Biochemist: A phenylalanine stands out among the leucines on one helix of our target, a tetratricopeptide repeat protein from Streptomyces decoyicus.

The target sequence is: MAASSLDNGSTLSSRHQLGRFLAVAGHAEEALRELRDVISEQEQLHGPDHPRTFDTCYDHACVTGVVCHPRQSRPLLLALERDCRRVLGDEHAQTVRVRERLAAGERPWNASGDE

The starting minibinder is: DEAEQLFQQTIQWMDMFQRRIEEREDEEDDEEDDEERREAKRIIEVLRRLIELLEELQKEENS

Structural biologist: That is target F21, which meets both binder helices. Every structure and binding change here is computed, with no measurement to confirm it.

Biochemist: The first step is I21V+K41A+I44V. Binder I21 has no steady contact, K41 meets target A25, and I44 lies against target L18, F21 and L22. Would binding be better or worse?

Structural biologist: Better, by prediction, so this becomes the parent. V21 stays clear, A41 only grazes A25, and V44 keeps the same partners. Smaller side chains may fit more comfortably, but no single mutation can take the credit.

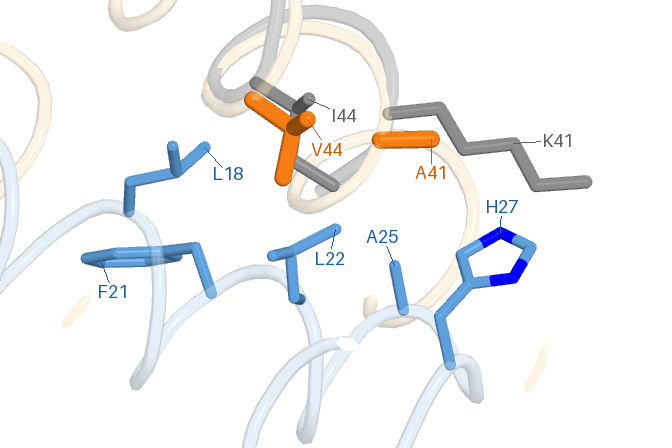
I44V and K41A near target L18, F21, L22 and A25, with old side chains gray, new ones orange and target residues blue. Only one of the repeated predictions is pictured each time, with dashes for its possible hydrogen bonds; the text follows the consensus of the predictions, so the two can differ.

Biochemist: Binder L50 just brushes target S14. Might L50E be expected to bind more poorly?

Structural biologist: Yes, poorer binding is expected. E50 still brushes S14, but the binder shifts: its E4 loses target L6, and its F7 loses L6 and S10. The leucine may support those neighbors.

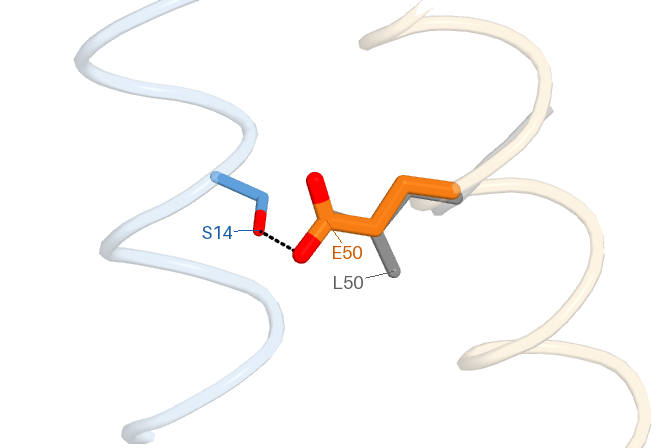
L50E beside target S14.

Biochemist: D1, at the binder's tip, has no lasting target contact. Does D1S make it stick better?

Structural biologist: Yes, predicted binding improves greatly, giving a new parent. S1 makes no steady contact either, so the interface doesn't explain the gain.

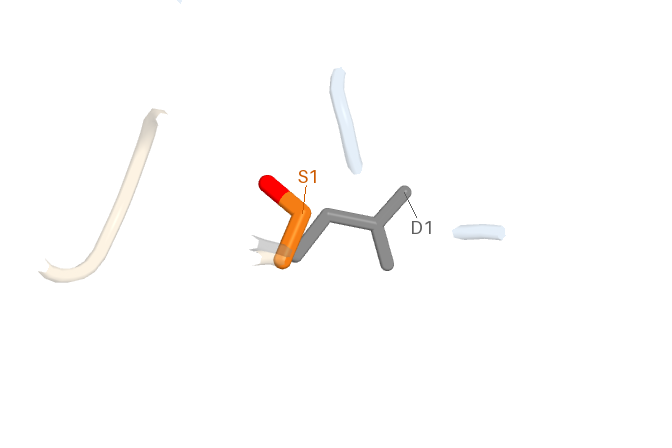
D1S, with no target residue close enough to draw.

Biochemist: In F17Y+R20K+K59R, only binder F17 has steady partners beforehand, target F21 and V24. Better or worse?

Structural biologist: Far worse, the prediction says. The binder moves, and none of the new residues holds a contact. Losing that aromatic packing could be responsible, though the mutations come together.

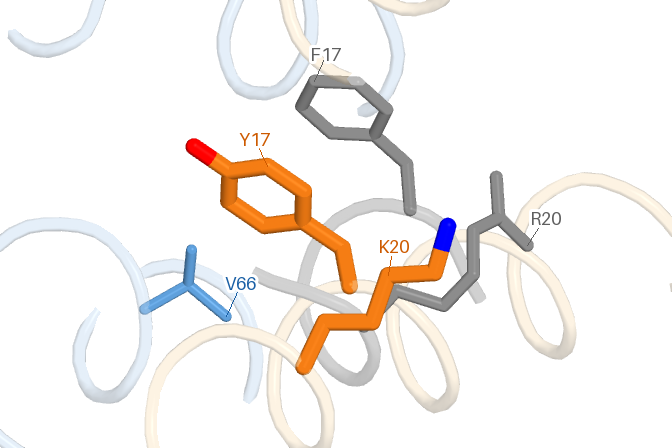
F17Y and R20K near target V66, with the old binder laid onto the new pose.

Biochemist: Might F17Y alone, at that same F21 and V24 contact, bind more poorly?

Structural biologist: Yes, much poorer binding is expected, so this mutation suffices. Y17 keeps F21 but loses V24 as the binder shifts. Its hydroxyl probably suits this greasy patch badly.

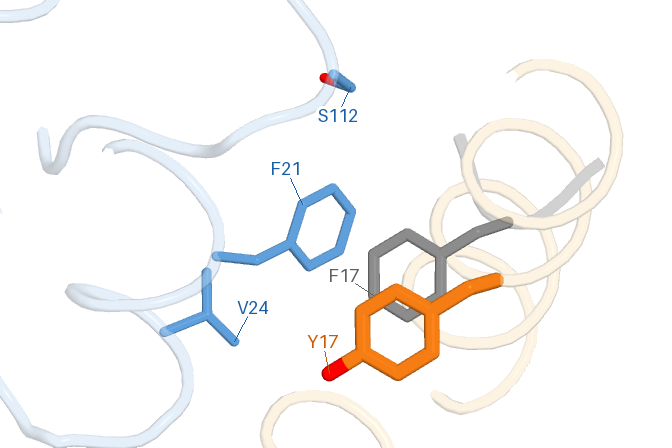
F17Y with target F21, V24 and S112.

Biochemist: Binder L47 rests against target Q17 and L18. Does L47F strengthen binding?

Structural biologist: No, predicted binding is far worse. The binder can't be placed reliably, so the new contacts are unknown. The ring may be too bulky here.

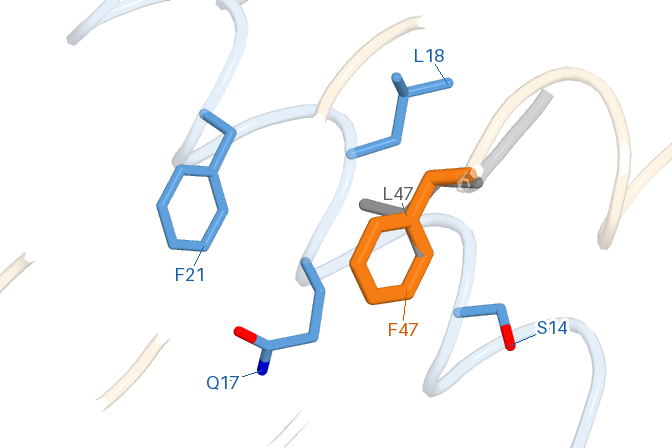
L47F with target S14, Q17, L18 and F21.

Biochemist: Next is E22Y+I43M+L57W. Binder E22 has no steady partner, I43 meets target F21, and L57 skims target L6. Which way does binding go?

Structural biologist: Sharply down, in the model. Y22 finds no partner, M43 keeps F21, and W57 settles against L6, while binder F7 loses target S10. Added bulk may disturb the fit, but I can't single out a mutation.

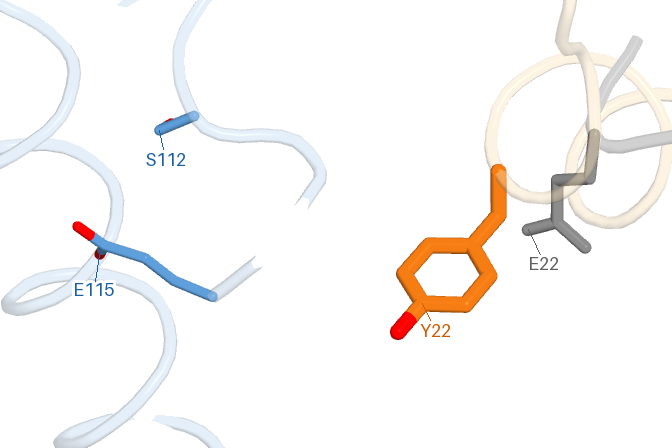
E22Y near target S112 and E115.

Biochemist: Binder E60 makes no regular target contact. Might E60L be expected to weaken binding?

Structural biologist: Yes, a large loss is expected. L60 makes none either, so contacts offer no explanation.

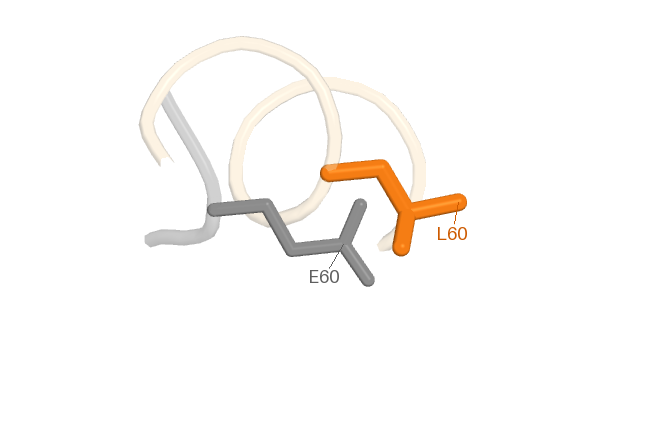
E60L, with no target residue within drawing range.

Biochemist: Does L50I, at that light contact with target S14, help the binder stick?

Structural biologist: No, it is predicted to bind far worse. I50 still grazes S14, but the binder shifts and its F7 leaves target L6 and S10. Being hydrophobic is apparently not enough.

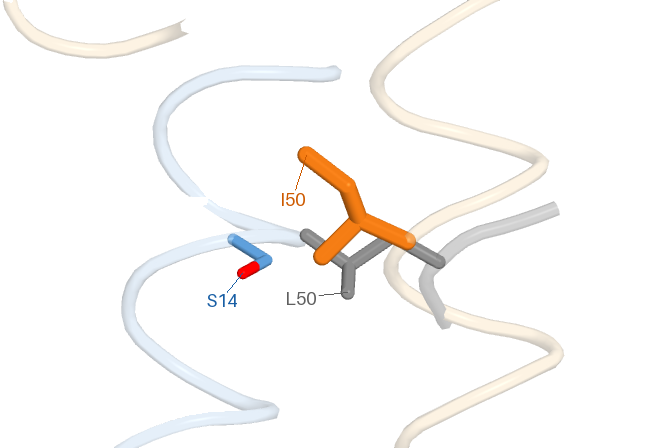
L50I beside target S14.

Biochemist: And L50T, replacing the same leucine by S14: better or worse?

Structural biologist: Far worse, as modelled. T50 skims S14, while binder F7 and L54 both lose target L6 in a shifted pose. Leucine's particular shape may brace the binder's helices.

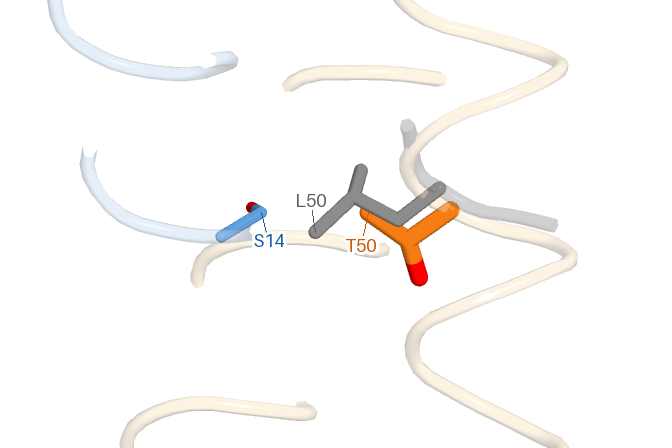
L50T beside target S14.

Biochemist: Consider A3E+L47K+L54H. Binder A3 grazes target L6, L47 meets Q17 and L18, and L54 covers L6 and T11. Might this bind more poorly?

Structural biologist: Yes, far more poorly by prediction, with no trustworthy placement. Polar groups facing the target's leucines are a plausible cause, though none is isolated.

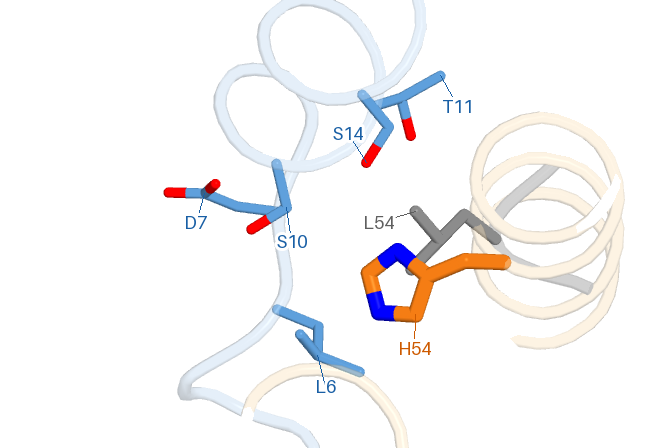
L54H near target L6, S10 and T11, with the variant laid onto the earlier design's pose.

Biochemist: Binder A40 touches target V24 and A25, I51 touches S14, R15 and L18, and L54 touches L6 and T11. Does A40S+I51V+L54G improve binding?

Structural biologist: No, computed binding falls steeply, and the pose is uncertain. Together these mutations remove hydrophobic surface, and glycine may also loosen the helix.

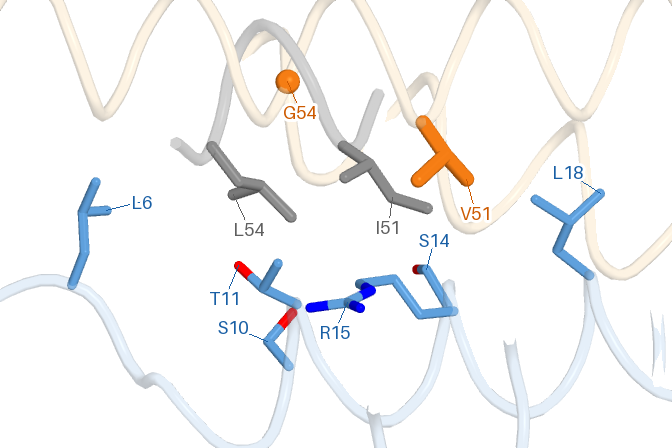
I51V and L54G with target L6, T11, S14, R15 and L18.

Biochemist: What about A3M+E4M+L50F? Binder A3 skims target L6, E4 touches L6 and hydrogen-bonds to S5, and L50 brushes S14. Better or worse?

Structural biologist: Much worse, predictions suggest. F50 sits more fully against S14, but the binder shifts, neither methionine holds a contact, and binder F7 loses target L6 and S10. That resembles the other L50 replacements, although the methionines could contribute.

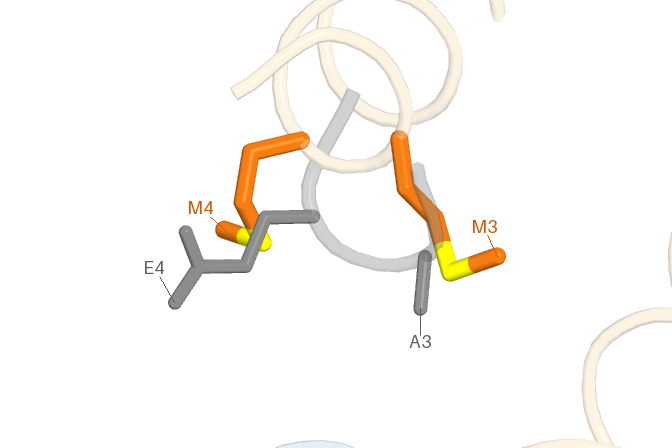
E4M and A3M, with the old binder laid onto the new pose and no target residue near enough to draw.

Biochemist: Binder I51 nestles among target S14, R15 and L18. Might I51E bind more poorly?

Structural biologist: Yes, much poorer binding is expected, and no dependable pose emerges. Even with R15 nearby, burying a charge beside L18 is probably costly.

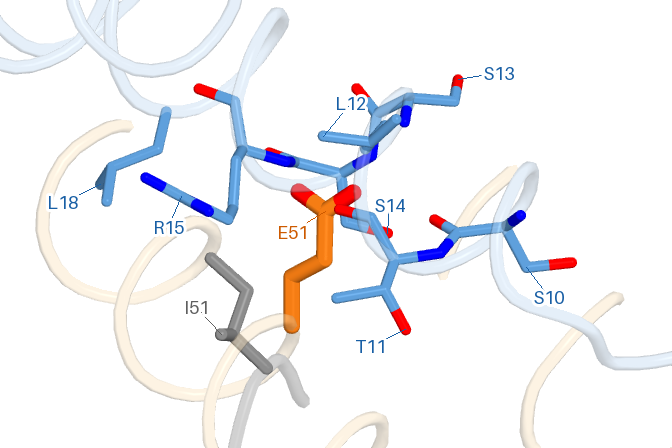
I51E near target S14, R15 and L18, with the variant laid onto the earlier design's pose.

Biochemist: Binder Q58 hydrogen-bonds to target N8 and T11. Does Q58E make it stick better?

Structural biologist: No, predicted binding stays roughly where it was, and the parent is unchanged. E58 keeps the T11 bond but loses N8, which suggests that contact adds little.

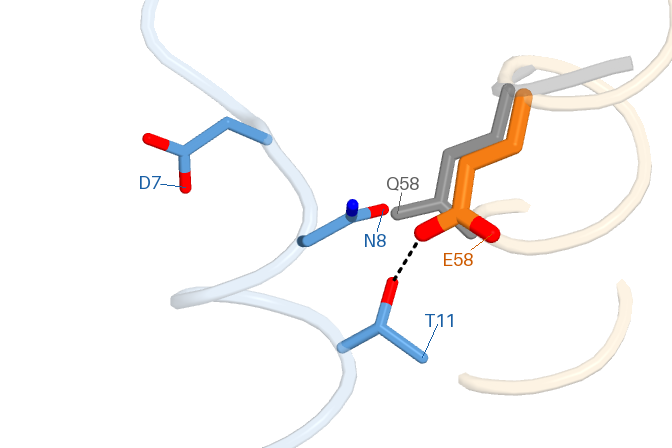
Q58E with target D7, N8 and T11.

Biochemist: Binder A3 only grazes target L6. Would binding be better or worse after A3I?

Structural biologist: Better, by prediction, and the mutation is kept. I3 lies properly against L6, and that hydrophobic contact seems to outweigh binder Q58 losing its bonds to target N8 and T11.

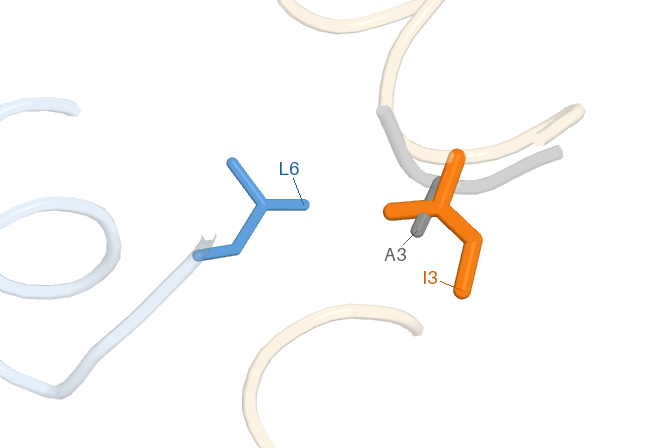
A3I beside target L6.

Biochemist: Which design is best overall?

Structural biologist: That one, carrying D1S+A3I+I21V+K41A+I44V. It is predicted to bind far better than the start, with a confidently modelled interface.

Its sequence is: SEIEQLFQQTIQWMDMFQRRVEEREDEEDDEEDDEERREAARIVEVLRRLIELLEELQKEENS

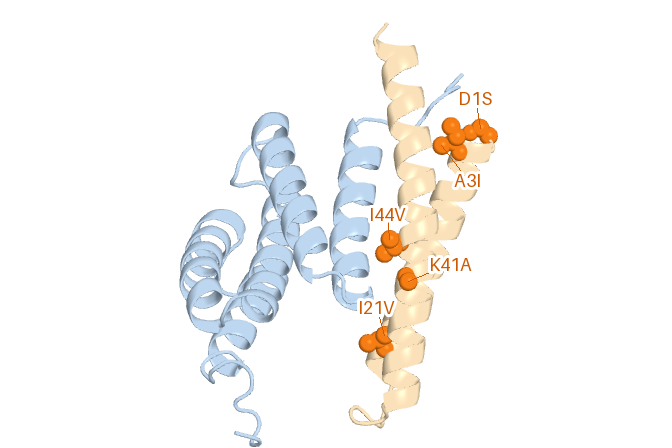
The final complex, with the target pale blue, the binder pale orange and side chains that differ from the start as orange spheres.

Biochemist: So what does this target want from a binder?

Structural biologist: The predictions favor well-fitted hydrophobic side chains on two patches. Around target L18, F21 and V24, these are binder M14, F17, A40, I43, V44, L47 and I51. Around target L6, they are binder I3, F7, L54 and L57. Binder E4 adds hydrogen bonding to target S5, and R48 a salt bridge to target E30, while position 58 accepts glutamine or glutamate.

The predictions also favor binder S1, L50 and E60, despite little or no direct contact. They argue against a hydroxyl on binder F17, an aromatic ring at 47, a negative charge at 51, and every replacement tried for L50.